Nanobody substitutions against an archaeal BsuPI domain protein

A binding site made mostly of beta strands poses a mixed chemical problem: hydrophobic side chains lie among hydroxyls, charges and backbone groups that need new partners when water is displaced. Here such a site belonged to the intracellular proteinase inhibitor BsuPI domain-containing protein of a Thermoplasmata archaeon, and the binder was a 116-residue nanobody. All structures and binding outcomes below were computed, not measured in experiments.

Target sequence: MKIISVGEKDMVWHFGERVTLNVTVKSSTLLDNVTITIAGLKNKLNQMKLYKSTVIELAKGTDIISFSYSVPTCSPCNRLDPGVYYVNATISRNGEVLAEGSGTVKLVK

Starting nanobody: QVQLQESGGGLVQAGGSLRLSCAASGNIDSILLMGWYRQAPGKEREFVAGITSSGTLYADSVKGRFTISRDNAKNTVYLQMNSLKPEDTAVYYCAAQEEDSQAHYWGQGTQVTVSS

Here is the predicted structure of the unmutated complex.
């Protein structure tokens, strides 16, 4: 079990934009009851402005898991400055971490 | 409730081409990803190709041979399969994934058979 990518290379999101985050995973077998958790956009108060979690079934080989997200509309109100941020993905099953991966996104006005 | 209907499967000789279609209907406004999976006899279902508003993704085994595309006006996704090989023989399933991904919706599948 691997996370191949979290988002695309050179990904840019605008404040207030509704976006799609694609996580590419690779499994050697079909797995059910798998939890994927996305966390990122940590502001200067150490708050994760992006947090999503869902239970999925992973196909053998390469699979894509997509998440929609509304980027915060007000940079000062969310203490979320323009810049580059990590977006992290974790795959777990029955409380055990199977894979972790990371990507970056540039937030712009 | 999303319904997916595949078409375009059939028998073809190695080196040949087929074009699969998948029409989506129902509550389709929340679909983020549409794609194709395949299952050969005795094997688990595997990802083949997918398309979102952000772009396309292909399994390594089909890169350069298969092309996925979408007609938004018809809510239809196509898989153009070129340079087909006997190992591409499988039932091909269309799949759709909604926002905040809970589970895939699946079509009934269409058989693709590539003879040598």
């Amino acid at each position: 079990m691997k996370i191949i990518s979290v988002g695309e290379k050179d990904m840019v999101w605008h404040f207030g934009e509704r976006v799609t985050l694609n996580v590419t995973v690779k499994s050697s077998t079909l797995l059910d009851n798998v939890t994927i958790t996305i966390a990122g956009l940590k502001n200067k108060l150490n708050q994760m402005k992006l947090y999503k979690s869902t239970v999925i079934e992973l196909a053998k080989g390469t699979d894509i898991i997509s998440f929609s997200y509304s980027v915060p509309t007000c940079s000062p109100c969310n203490r979320l400055d323009p810049g580059v941020y990590y977006v992290n993905a974790t795959i777990s099953r029955n409380g055990e971490v199977l894979a972790e991966g990371s990507g970056t996104v540039k937030l712009v006005k | 409730q999303v319904q997916l209907q595949e078409s375009g499967g059939g028998l073809v000789q190695a080196g040949g081409s087929l074009r699969l279609s998948c029409a989506a209907s129902g509550n389709i406004d929340s679909i983020l990803l549409m794609g194709w999976y395949r299952q050969a006899p005795g094997k688990e279902r595997e990802f083949v190709a997918g398309i979102t508003s952000s772009g396309t993704l292909y399994a390594d085994s089909v890169k350069g041979r298969f092309t996925i595309s979408r007609d938004n006006a018809k809510n239809t996704v196509y898989l153009q399969m070129n340079s087909l090989k006997p190992e591409d023989t499988a039932v091909y399933y269309c799949a759709a994934q909604e926002e905040d991904s809970q589970a895939h919706y699946w079509g009934q599948g269409t058989q693709v058979t590539v003879s040598s």

Numbering is sequential along each chain and follows no antibody scheme. In the starting model, the nanobody's CDR3 paired E99 with target R18 and D100 with target K52, while Q97 hydrogen-bonded to the backbone of target I64 and S66. CDR1 contributed L32, and the framework contributed Y37, E44 and F47. Each mutant was made from and compared with the incumbent, the best design so far.

1. D100->Y in CDR3 was predicted to be severely damaging. The aspartate had formed a salt bridge with target K52, which a neutral tyrosine could not replace. The mutant could not be placed reliably on the target, so it was unclear whether lost charge or added bulk mattered more.

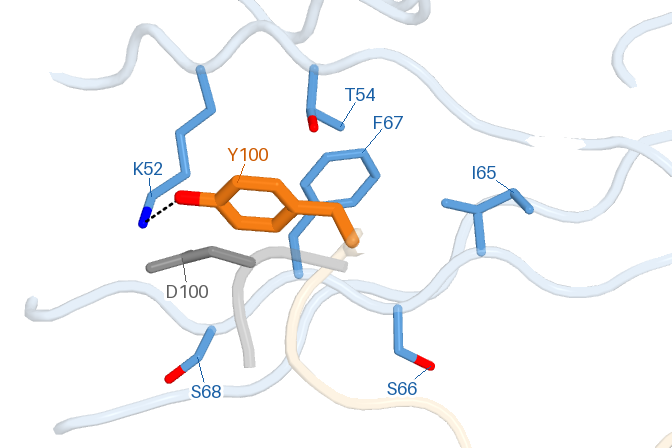
D100->Y is shown with the old side chain in gray, the new one in orange, and target K52, T54 and I65 to S68 in blue. Each close-up shows one of several predicted models, with close polar atoms joined by dashes; the discussion ignores those that don't recur across predictions.

2. L32->F in CDR1 and L57->M in CDR2 together scored far below the incumbent. L32 had rested against target T20, S66, F67 and S68, while L57 had only grazed target I64. An aromatic ring may have been too large at position 32, but no dependable pose emerged and neither substitution was tested alone.

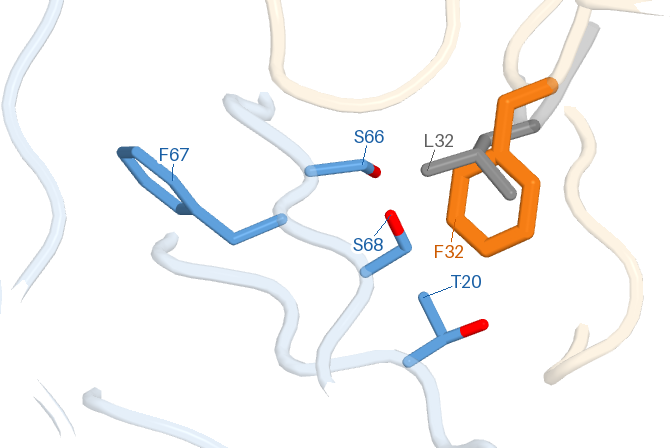
L32->F is shown with target T20, S66, F67 and S68.

3. Q102->T in CDR3 was predicted to weaken binding. The glutamine had hydrogen-bonded to target T54. Threonine branches close to the backbone and may have suited that bond or the loop's shape less well, although the mutant's placement was too uncertain to tell.

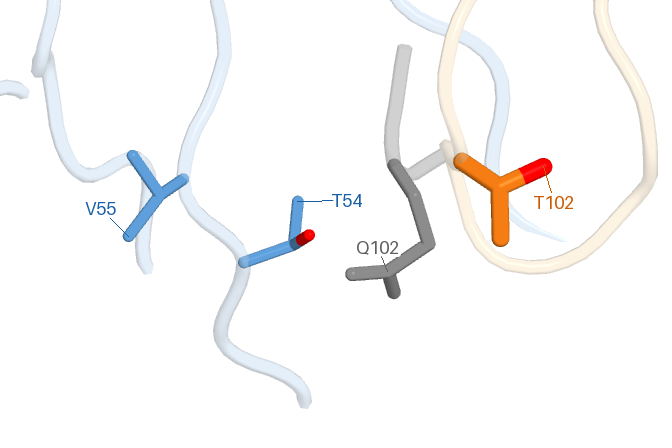
Q102->T appears beside target T54 and V55.

4. The CDR3 pair E99->I and S101->D was predicted to destabilize the complex greatly. E99 had made a salt bridge with target R18 and a hydrogen bond to target S68, whereas S101 had lain loosely near target T54 to I56, I65 and S66. Isoleucine could supply neither polar interaction, a plausible cost, but the new aspartate may also have contributed. The model settled on no clear pose.

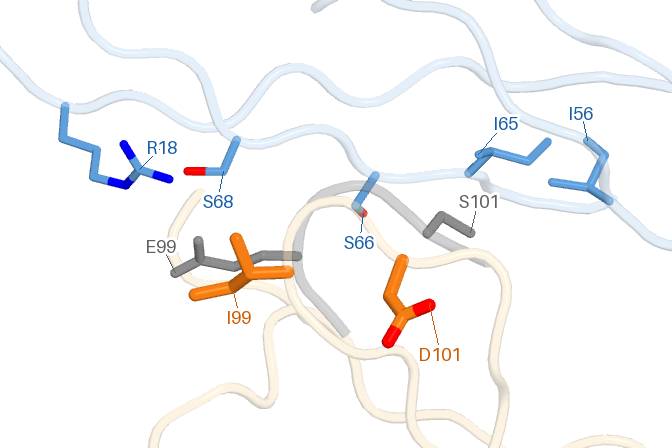
E99->I and S101->D are shown among target R18, I56, I65, S66 and S68.

5. With L32->V alone, the nanobody was predicted to bind much worse, and the starting design remained the incumbent. Valine is hydrophobic like leucine but shorter, so it may have failed to reach across target T20 and S66 to S68. No trustworthy pose was available to check this.

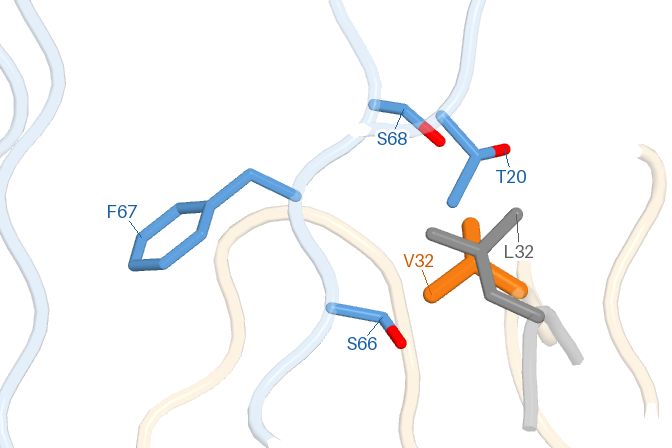
L32->V is drawn against target T20, S66, F67 and S68.

6. H104->R in CDR3 was predicted to strengthen binding and was carried forward. Histidine had scarcely reached target D63. Arginine formed a salt bridge with it, lay against target I56 and hydrogen-bonded to the backbone of target E57 and I64. Its long stem and charged tip appeared to suit this mix of hydrophobic surface and oxygen atoms. Elsewhere, binder R45 gained a salt bridge with target E57, binder S54 a hydrogen bond to target N22, and binder L57 contact with target T62.

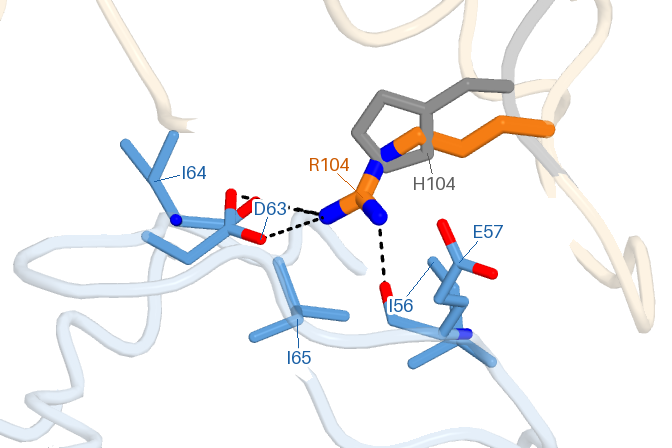
H104->R is shown with target I56, E57, D63, I64 and I65.

7. E99->D was predicted to be tolerated, with no clear gain, and was not kept. The shorter acid preserved the salt bridge with target R18 and the hydrogen bond to target S68. It added a bridge to target K52 but no longer packed against S68, changes that may have offset each other.

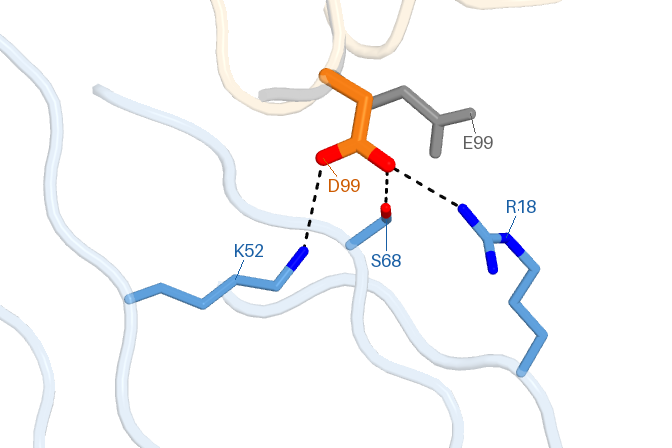
E99->D appears with target R18, K52 and S68.

8. L57->F in CDR2 scored above the incumbent and joined R104 in the design. Leucine had contacted target T62 and I64, whereas phenylalanine lay across I64 and N22. The broad ring probably covered this stretch of strand surface more effectively.

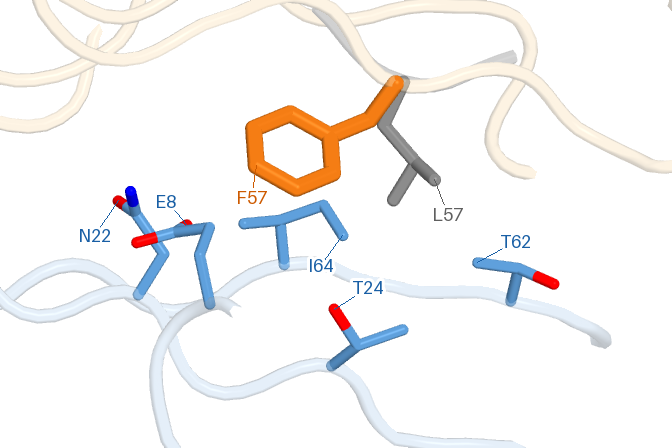
L57->F is shown near target E8, N22, T24, T62 and I64.

9. Q102->D scored level with the incumbent and was set aside. By this stage the glutamine only brushed target T54, V55 and I56, and aspartate did the same. With so little contact, the added charge apparently made little difference.

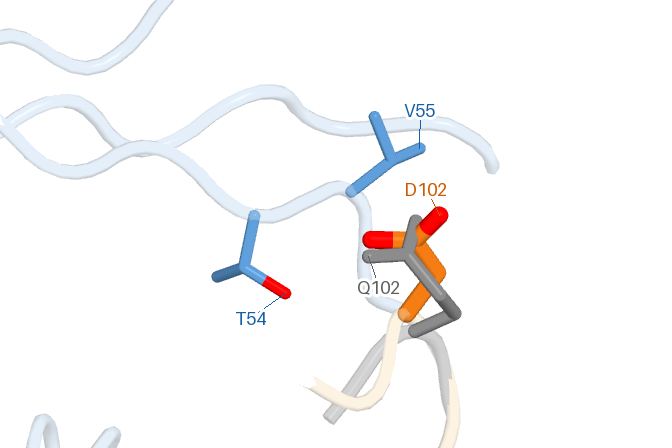
Q102->D is drawn beside target T54 and V55.

10. D100->L was predicted to leave binding about unchanged, and the incumbent stayed. The salt bridge with target K52 disappeared, and leucine found no lasting contact. The bridge therefore seemed dispensable in this background. Lost charge alone may not have explained the tyrosine result, although that mutant had lacked R104 and F57.

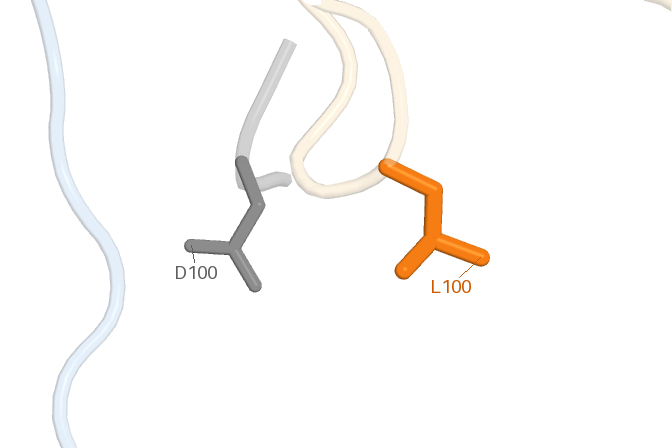
D100->L is shown with the old binder laid onto the new pose and no target residue close enough to draw.

11. Combining L33->P in CDR1 with S53->N in CDR2 was predicted to be neutral, and neither was retained. Position 33 shifted its contact from target I64 to S66. Binder N53 leaned on target T20, which serine had hardly touched, and hydrogen-bonded to target N22. Other gains, including a hydrogen bond from binder S54 to target E8, may have been cancelled by packing lost at binder L32, F47 and F57.

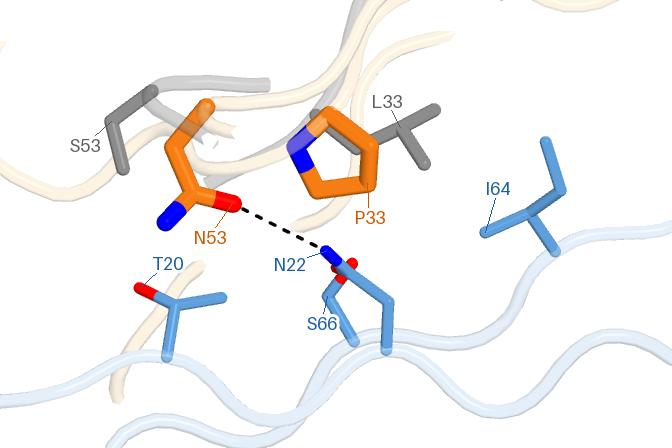
L33->P and S53->N are shown with target T20, N22, I64 and S66.

12. S53->N on its own also scored about the same as the incumbent and was dropped. Serine's faint contact with target T20 gave way to no consistent contact at all. The asparagine's interactions in the preceding mutant thus seemed to depend on the accompanying proline.

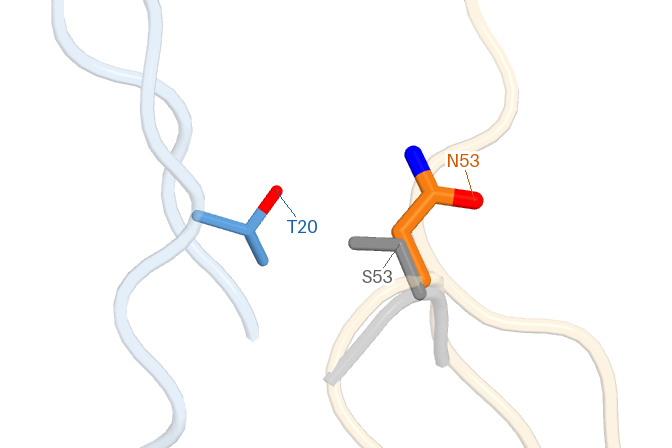
S53->N appears near target T20.

13. L33->I was predicted to be tolerated but did not displace the incumbent. Isoleucine kept the contact with target I64 and extended it to S66. Binder S54 gained a hydrogen bond to target E8, while binder Q97 lost its packing against target I65, suggesting a roughly even exchange.

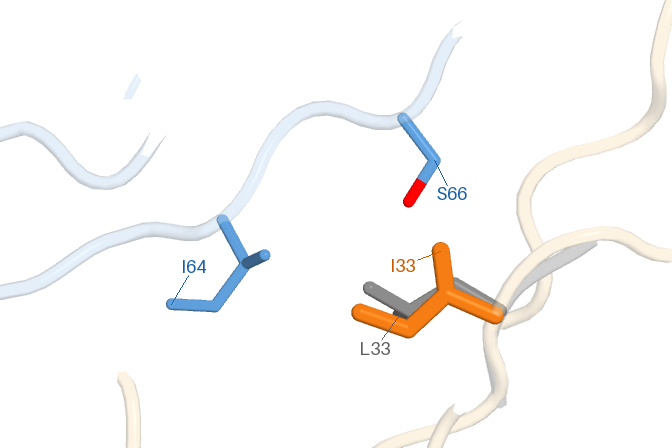
L33->I is drawn with target I64 and S66.

14. A103->G in CDR3 was predicted to stabilize the complex, and this mutant became the incumbent. Alanine had only skimmed target V55, but glycine made a backbone-to-backbone hydrogen bond with it. Neighbouring binder Q102 also bonded to the V55 backbone and settled against target T54, while binder Q97 gained a bond to the target I64 backbone and lost packing against S66. Removing the methyl group probably gave the loop the room or flexibility to align with the strand.

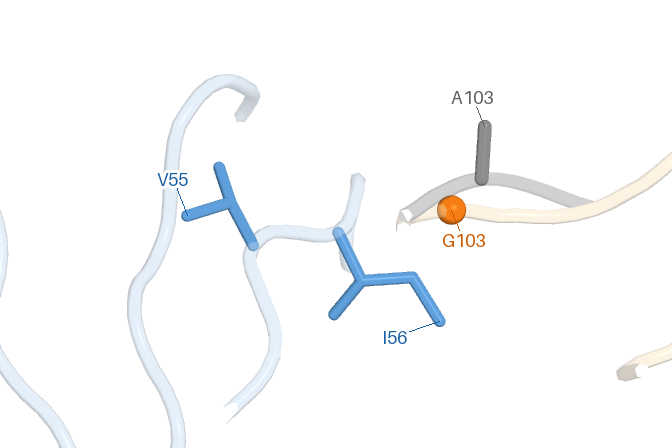
A103->G is shown beside target V55 and I56.

15. L32->K was predicted to weaken binding sharply. Leucine had covered target S66, F67 and S68, whereas lysine made only glancing contact with T20, S66 and S68. Binder E99 lost its hydrogen bond to target S68 and binder Q97 its contact with target I56, though binder T52 now met target N22. A charged tip, costly to remove from water, was probably a poor fit for this patch.

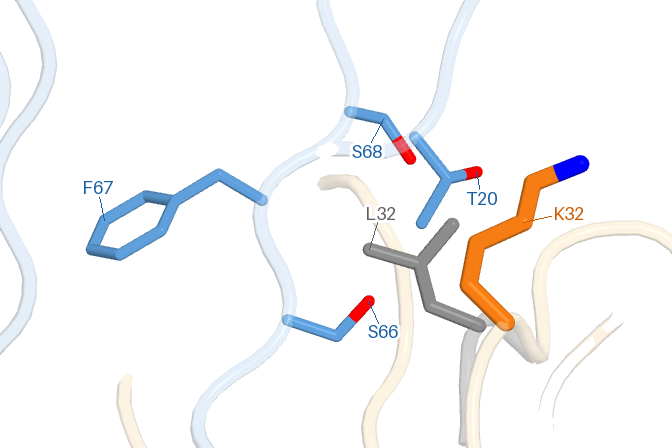
L32->K appears against target T20, S66, F67 and S68.

16. T52->S in CDR2 together with Q102->D in CDR3 was predicted to be advantageous, and both were kept. Binder S52 hydrogen-bonded to target N22, which threonine had only grazed. D102 preserved glutamine's bond to the target V55 backbone, rested against that residue and hydrogen-bonded to target T54. Q102->D had been neutral before G103 was present and T52->S was never tested alone, so the gain could not be assigned to either.

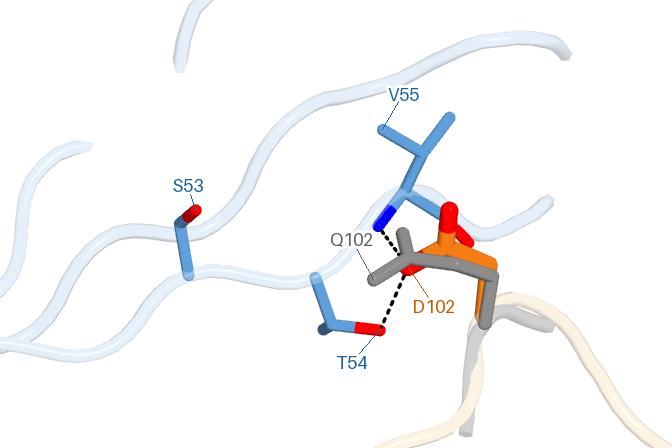
Q102->D is shown with target S53, T54 and V55.

17. L32->M scored on a par with the incumbent and was not adopted. Methionine covered target S66, F67 and S68 just as leucine had, and binder E99 gained packing against S68. A flexible, nonpolar side chain of similar volume appeared to be an adequate replacement.

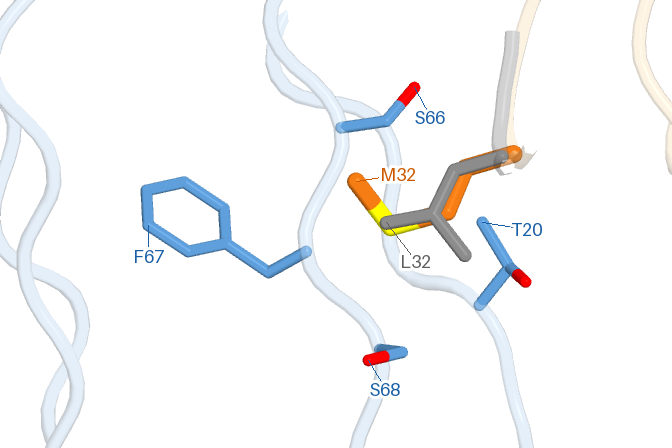
L32->M is drawn with target T20, S66, F67 and S68.

The best design overall was mutant 16, which carried T52->S, L57->F, Q102->D, A103->G and H104->R. It was predicted to bind far better than the starting nanobody, and its interface was modelled with confidence.

Final nanobody: QVQLQESGGGLVQAGGSLRLSCAASGNIDSILLMGWYRQAPGKEREFVAGISSSGTFYADSVKGRFTISRDNAKNTVYLQMNSLKPEDTAVYYCAAQEEDSDGRYWGQGTQVTVSS

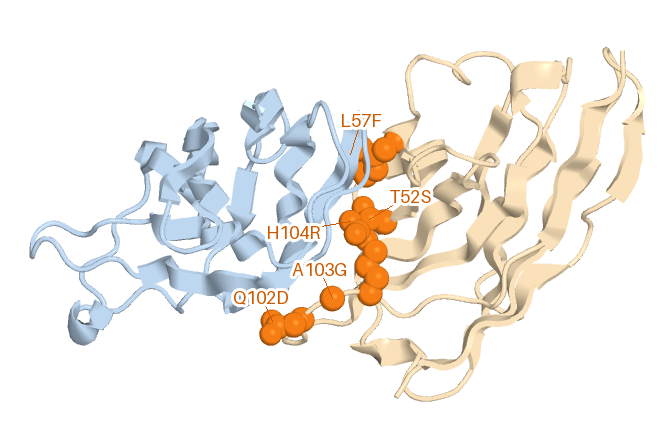
The whole final complex is shown with the target in pale blue, the binder in pale orange and the side chains that differ from the start as orange spheres.

Overall, the predictions favored a CDR3 that hydrogen-bonded to the target's backbone through Q97, D102, G103 and R104. Glycine was preferred to alanine at 103, and a long, positive side chain at 104 reached both target I56 and D63. Either acid served at 99, opposite target R18. Outside CDR3, they favored leucine or methionine at 32, over target S66 to S68, and an aromatic ring at 57, over target N22 and I64. Binder serines 52 and 54 bonded to target N22, and framework Y37, E44, R45 and F47 added contacts but were never varied.

Binder positions 33 and 53 accepted the substitutions tried, and the salt bridge from D100 appeared optional once R104 and F57 were present. The predictions argued against valine or lysine at 32, tyrosine at 100 and threonine at 102, each in the background where it was tried. They also disfavored L32->F with L57->M and E99->I with S101->D, although those substitutions were judged only as pairs.